The target was a UPF0033 domain-containing protein from Bacillota: MVDARGFSCPMPVVMTKKEIEKTKAAQLEVMVDNKVSVENITRFAQNIGYSVEVVKEGEDFKLKLKK

The starting binder was a nanobody, numbered sequentially along its chain: EVQLVESGGGLVQPGGSLRLSCAASGFDIEDHYMYWVRQAPGKGLEWVATITSRTNRKYYVDSVKGRFTISRDNAKKSLYLQMNSLRAEDTAVYYCARPNDSYYDSDDLEELFPYRGQGTLVTVSS

Modelled complex:
Amino acid sequence: MVDARGFSCPMPVVMTKKEIEKTKAAQLEVMVDNKVSVENITRFAQNIGYSVEVVKEGEDFKLKLKK
Amino acid sequence: EVQLVESGGGLVQPGGSLRLSCAASGFDIEDHYMYWVRQAPGKGLEWVATITSRTNRKYYVDSVKGRFTISRDNAKKSLYLQMNSLRAEDTAVYYCARPNDSYYDSDDLEELFPYRGQGTLVTVSS
Repeated sequence: MVDARGFSCPMPVVMTKKEIEKTKAAQLEVMVDNKVSVENITRFAQNIGYSVEVVKEGEDFKLKLKK
Repeated sequence: EVQLVESGGGLVQPGGSLRLSCAASGFDIEDHYMYWVRQAPGKGLEWVATITSRTNRKYYVDSVKGRFTISRDNAKKSLYLQMNSLRAEDTAVYYCARPNDSYYDSDDLEELFPYRGQGTLVTVSS
């Protein structure tokens, strides 16, 4: 799981990319606190073959990445 | 012109407290995520704390949780970091920072925070 809350663009995408490269996980959860990060991570993840489910948790967002 | 000026650093004993200030000009600090980052001697930049735009939610690196408090006074255009229970590992130059609002694919904190001041040195030593 990547907790990228407290970061604005582009940090959440960078953190997600690094975790994927390190772990090569087929499934990954990412927490962010803003919609721009949701959109950017979704685009990044889909471009490298993940599906993305977005779950709003209060004012936060959880992205579930799955190949 | 965006400017940030840090102050309040100094020499303090372990367990002591300091309050850092950051005077901002050229932008409205309430419209941006604002950050404190620090650089220990011989190390790279480390993120310390964030206060979000508008909602004023606060986030901290685990090593400072419960000891440091970030705050913002929009009328005075100032950002603060209250540091309590200071430890030797907190020794660093502290910067307040505003990120570039544009997306940029970089993992170098120096490139991600082009708007920061000169820094203020905090030394925690017996």

All structures and effects described here came from computed predictions of the interface, not from measurements.

The first trial made the binder substitutions T55S, Y103D and D107S. In CDR3, Y103 had rested on target P10 and D107 had formed a salt bridge with target K18, while T55 in CDR2 had no steady partner. Introducing the three decreased predicted affinity, so the starting design remained the template, the best design so far. The variant could not be placed reliably, but losing a ring contact and a charge pair was a plausible cost.

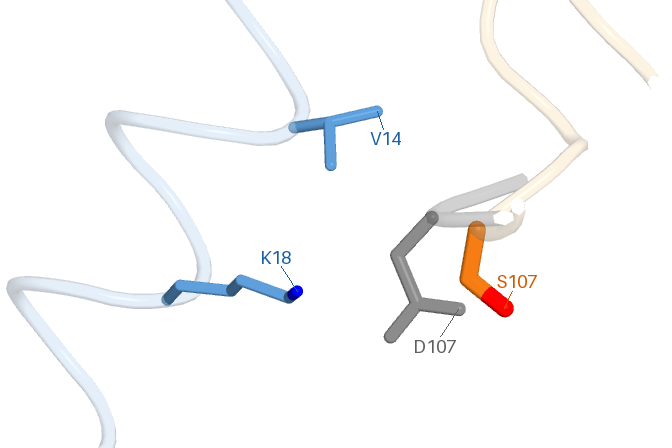
D107S overlaid on the template's pose near target V14 and K18, with the old side chain gray, the new one orange and target residues blue. Dashes in these pictures mark polar contacts in a single prediction; the text counts only contacts that most of the models share.

Trial 2 combined Y59L, Y103P and D105E. Y59 in CDR2 had lain against target R5 and G6 and hydrogen-bonded to target D33; Y103 had met target P10, and D105 had paired with target K17. Computed against the template, the outcome was negative for binding. The new contacts were uncertain. Since glutamate kept the charge, the lost tyrosines seemed the likelier cause.

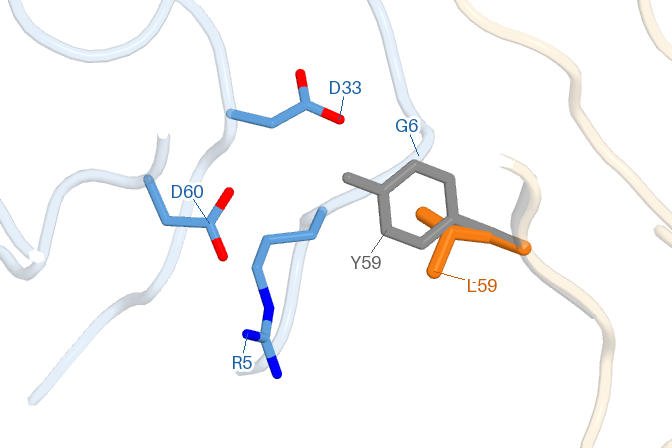
Y59L overlaid on the template's pose near target R5, G6 and D33.

Trial 3 changed CDR2 with R57I and Y59Q. R57 had formed a salt bridge with target D60, and Y59 had contacted target R5, G6 and D33. Compared with the template, the pair produced looser predicted binding. No dependable arrangement emerged, though isoleucine's lack of charge and glutamine's lack of a ring offered possible reasons.

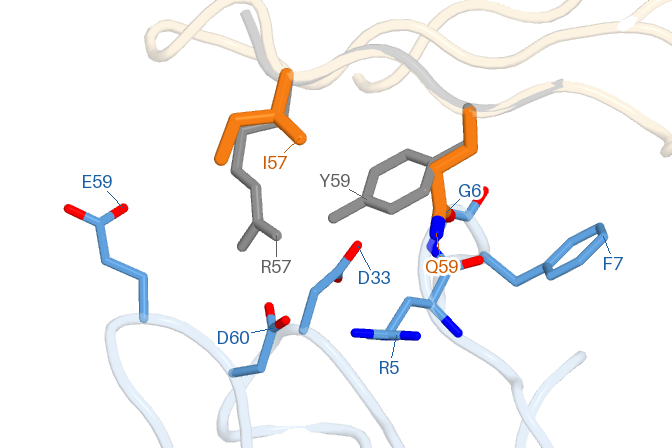
Y59Q and R57I overlaid on the template's pose near target R5, D33 and D60.

Trial 4 brought Y35I, Y103R and Y104V. Y35 in CDR1 had hydrogen-bonded to the backbone and side chain of target S8, while Y103 and, faintly, Y104 had touched target P10. The binder bearing them underperformed the template in the prediction. Its placement was unclear, but isoleucine could not supply those hydrogen bonds, which may have contributed.

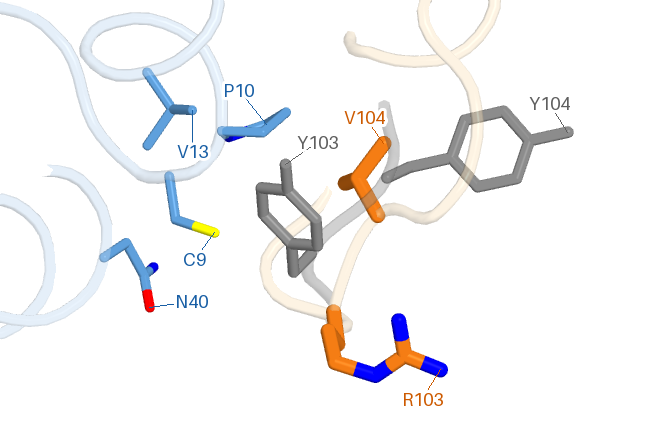
Y103R and Y104V overlaid on the template's pose near target C9 and P10.

Trial 5 made Y33W, T50L and L112N. Binder Y33 had covered target G6, F7, S8 and D33, hydrogen-bonding to the last. T50 had bonded to the backbone of target G6, and L112 had leaned on target P10 and M11. Introducing these substitutions lowered predicted affinity. The geometry was unresolved; larger residues may have crowded the target loop, and polar asparagine probably suited its nonpolar partners poorly.

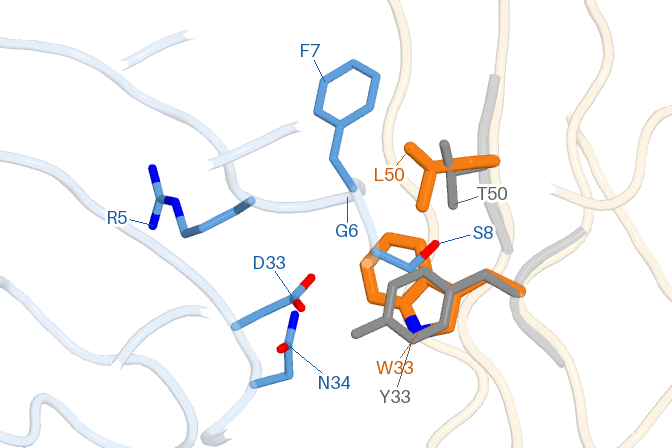
Y33W and T50L overlaid on the template's pose near target G6, F7 and D33.

Trial 6 combined Y33R, T52P and Y59F. Both binder tyrosines had hydrogen-bonded to target D33, which T52 only grazed. The computed outcome against the template was negative for binding. No trustworthy structure resulted. Removing both hydroxyls could have disrupted bonding to the aspartate, and proline could have distorted CDR2.

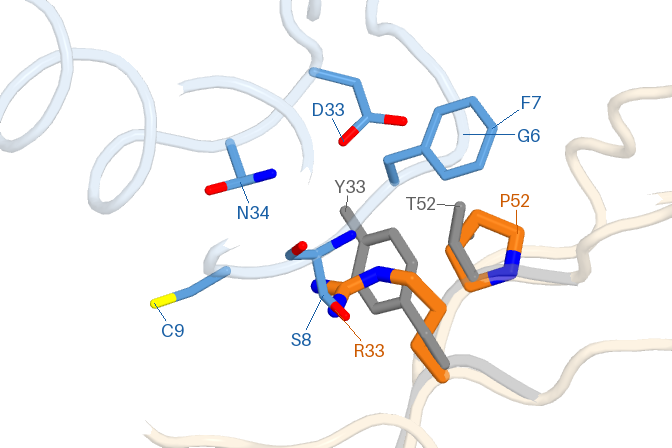
Y33R and T52P overlaid on the template's pose near target S8, D33 and N34.

Trial 7 altered CDR3 with P99L, D101S and P114G. P99 had just brushed target S8, and the other two had no steady contact. Compared with the template, these substitutions produced far tighter predicted binding, and all three were carried into the new template.

L99 now nestled against target S8 and M11, S101 lightly touched target C9 and P10, and G114 remained without a partner. Elsewhere, binder Y35 gained contact with target F7, and binder F113 with target M11. Leucine probably helped build a hydrophobic cluster around the methionine, while removing two rigid prolines may have let the loop settle. The gain could not be assigned to any one substitution.

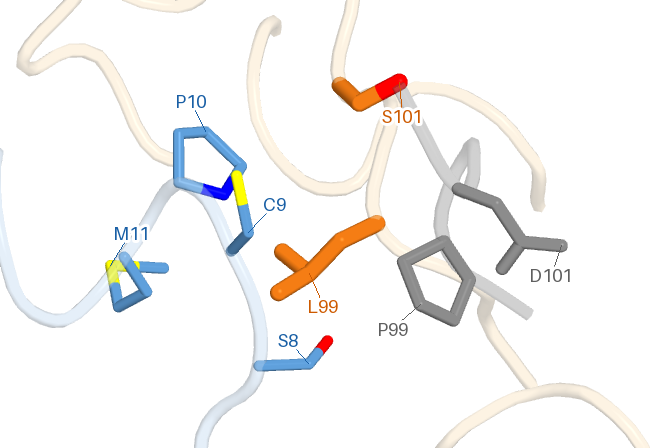
P99L and D101S beside target S8, C9, P10 and M11.

Trial 8 made Y35N, T52K and L109Y. Y35 had engaged target F7 and S8, whereas T52 and L109 had only skimmed target D33 and M11, respectively. The binder bearing them was predicted to underperform the template. K52 lay against target D33 and bonded to its backbone, Y109 pressed on target M11, and binder Y104 reached target C9, but N35 merely grazed target G6. The added contacts apparently did not repay the loss of the ring and hydrogen bonds of Y35.

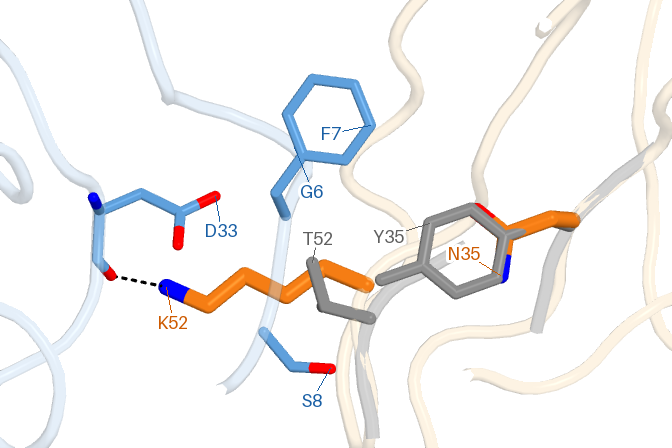
Y35N and T52K beside target G6, F7, S8 and D33.

Trial 9 paired Y33F with L99M. Binder Y33 had covered target G6 through S8 and hydrogen-bonded to target D33 and N34; L99 had met target S8 and M11. Introducing the pair greatly decreased predicted affinity. F33 still covered the loop but lost target D33 and N34, while M99 touched target P10 and M11. This suggested that the tyrosine hydroxyl mattered, although the shift at position 99 could also have been responsible.

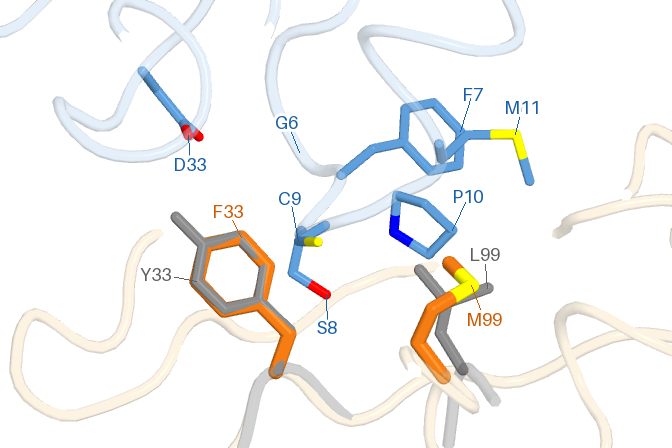
Y33F and L99M beside target S8, P10, M11 and D33.

Trial 10 brought T52H and L99Y. T52 had scarcely reached target D33, and L99 had sat against target S8 and M11. Computed against the template, the outcome was strongly negative for binding. The binding mode was uncertain, but tyrosine may have been too bulky for the space leucine occupied.

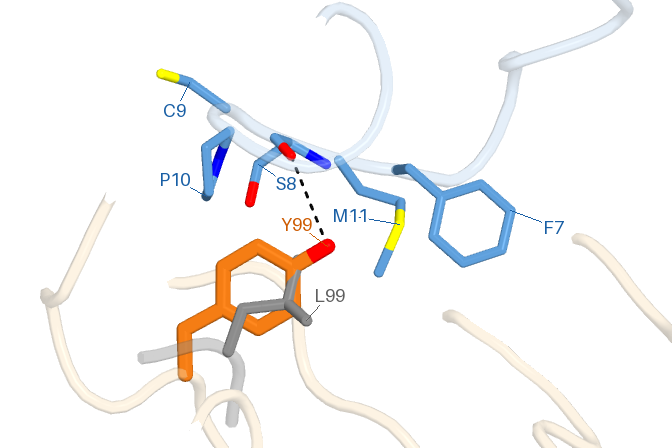
L99Y beside target S8, P10 and M11.

Trial 11 combined Y33Q, Y35L and Y104W. The two CDR1 tyrosines had held target G6 through S8, D33 and N34, while Y104 had brushed target P10 and V14. Relative to the template, the set produced far looser predicted binding. New contacts could not be established; stripping two rings and their hydroxyls from the target loop was the likely cost.

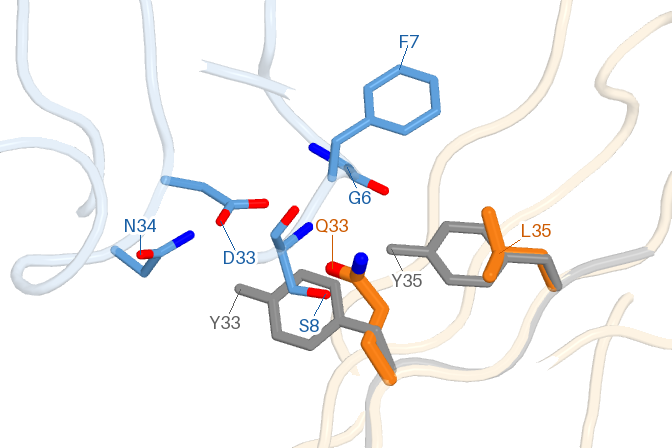
Y33Q and Y35L overlaid on the template's pose near target F7, S8 and D33.

Trial 12 made Y59R and S106G. Y59 had contacted target R5, G6 and D33, and S106 had lightly touched target V14. The binder bearing both fell far below the template in the prediction. Its position was doubtful. Arginine may have been repelled by target R5, and glycine may have loosened CDR3.

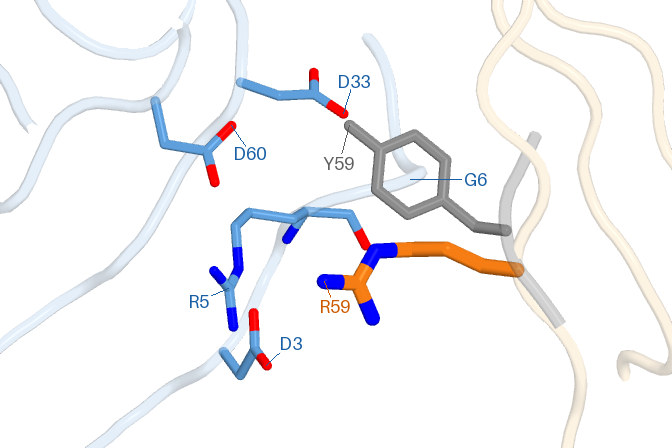
Y59R beside target R5, G6 and D33.

Trial 13 added H32Y and restored two starting residues through S101D and G114P. Of the three old residues, only S101 had touched the target, faintly, at C9 and P10. Introducing them sharply decreased predicted affinity. None of the new residues made steady contact. Binder D105 regained its salt bridge with target K17, but binder F113 lost target M11. Because L99 was still present, the earlier gain may also have depended on positions 101 or 114 shaping the loop, though H32Y clouded that inference.

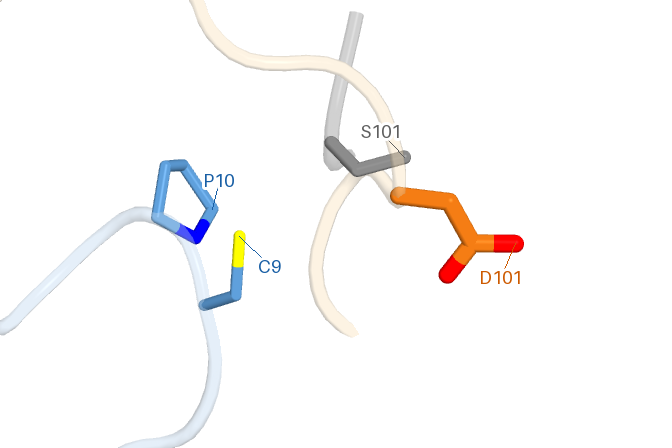
S101D beside target C9 and P10.

Trial 14 paired Y35T with S106W. Y35 had rested on target F7 and bonded to target S8, and S106 had grazed target V14. The computed result against the template was strongly negative for binding. No reliable placement was found. Threonine was probably too short to put its hydroxyl where tyrosine had, and tryptophan may have crowded the target helix.

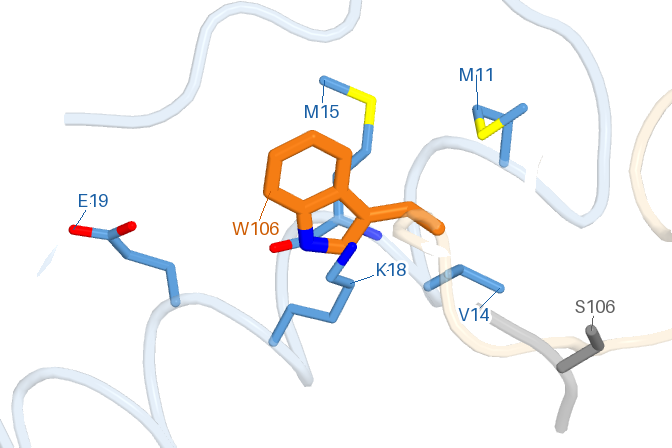
S106W overlaid on the template's pose near target V14, M15 and K18.

Trial 15 brought T50N, Y59N and N100W. T50 had bonded to the backbone of target G6, Y59 had met target R5, G6 and D33, and N100 had skimmed target P10. Compared with the template, these produced much looser predicted binding. The contacts were unresolved, but the asparagines, although able to hydrogen-bond, may have lacked the shapes needed around target G6.

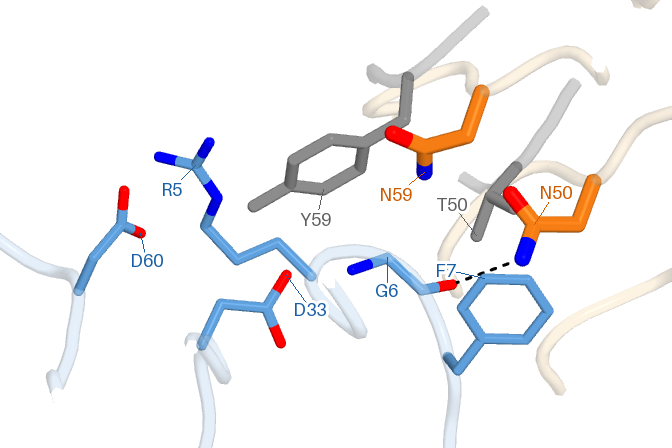
Y59N and T50N beside target R5, G6 and D33.

Trial 16 made Y104N and E111Y in CDR3. Y104 had only brushed target P10 and V14, and E111 had no steady partner. The binder bearing them outperformed the template in the prediction and replaced it. Neither new residue touched the target consistently, so the contacts did not explain the gain. An effect on loop shape or charge was possible.

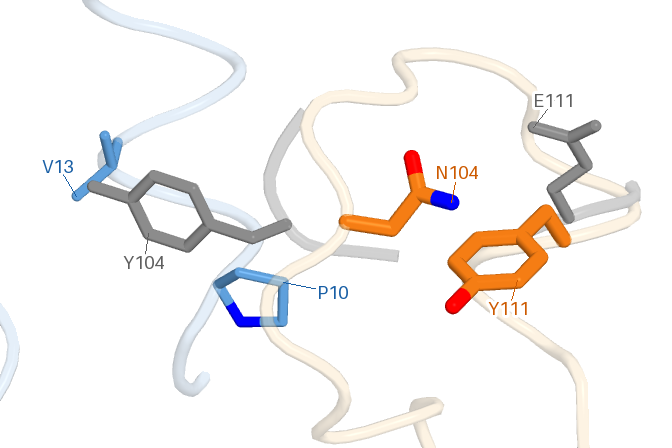
Y104N and E111Y with target P10 and V13.

Trial 17 combined Y33T, D105N and D107S. Binder Y33 had spanned target G6 through S8, D33 and N34, and the two binder aspartates had paired with target K17 and K18. Introducing the three greatly lowered predicted affinity. T33 only grazed target G6 and S8, N105 had no steady partner, and S107 just reached target V14 and K18. Losing the ring and both salt bridges probably weakened two parts of the interface at once.

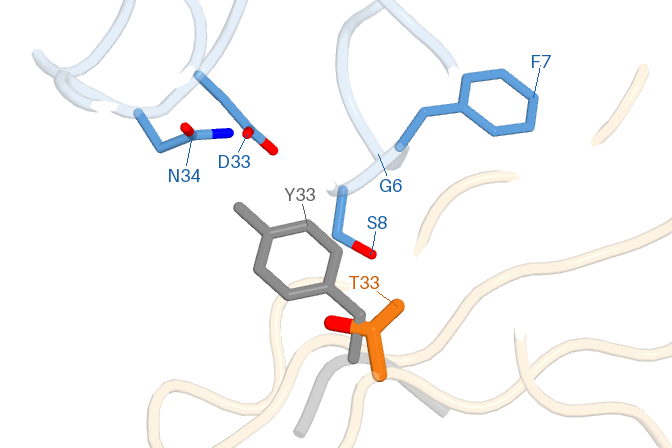
Y33T beside target G6, S8 and D33.

Trial 18 paired Y33D with L99I. Binder Y33 had covered the same loop and bonded to target D33 and N34, while L99 had met target S8 and M11. Computed against the template, the outcome was strongly negative for binding. The variant's orientation was uncertain. The new aspartate may have repelled target D33, and isoleucine, branched nearer the backbone, may have fitted less well than leucine.

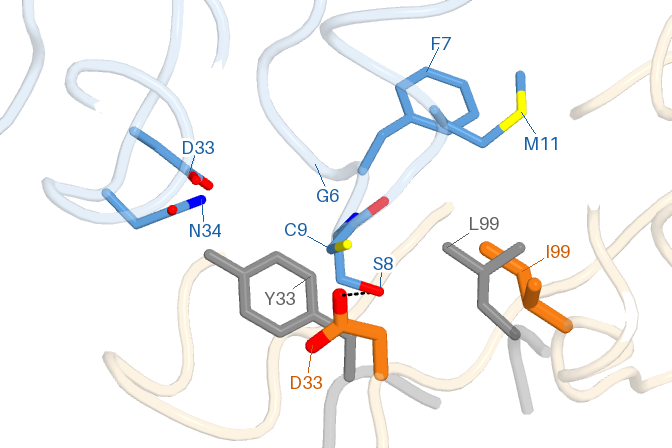
Y33D and L99I beside target S8, M11 and D33.

The best design overall came from trial 16 and carried P99L, D101S, Y104N, E111Y and P114G: EVQLVESGGGLVQPGGSLRLSCAASGFDIEDHYMYWVRQAPGKGLEWVATITSRTNRKYYVDSVKGRFTISRDNAKKSLYLQMNSLRAEDTAVYYCARLNSSYNDSDDLEYLFGYRGQGTLVTVSS

It was predicted to bind far better than the starting nanobody, with moderate confidence in the modelled interface.

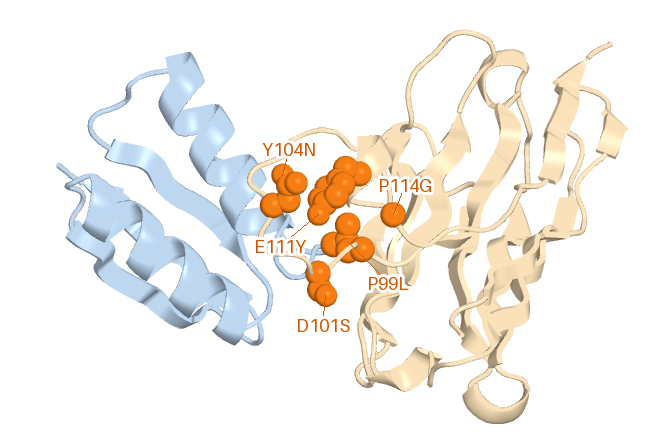
The final complex, with the target pale blue, the binder pale orange and side chains that differ from the start as orange spheres.

The predictions favored a binder that held the target's R5 to S8 loop, and the nearby target D33, with rings and hydroxyls. Tyrosines at binder positions 33, 35 and 59 supplied both, supported by framework W47 on target F7 and the small, hydrogen-bonding T50 at target G6. Around target M11 they favored hydrophobic side chains, namely binder L99, L112 and F113. Complementary charges completed the interface, with binder R57 facing target D60 and binder D105 and D107 facing K17 and K18 on the target helix. Binder S101, N104, Y111 and G114 accompanied the gains with little or no direct contact.

The predictions disfavored every variant that replaced one of those three tyrosines, even with phenylalanine, as well as those that enlarged binder T50, removed the salt-bridging charges, or exchanged binder L99 for methionine, isoleucine or tyrosine. Because substitutions always came in groups, each of these preferences remained an inference. Overall, the favored course was to preserve the CDR1 and CDR2 contacts and vary the CDR3 positions that had little hold on the target.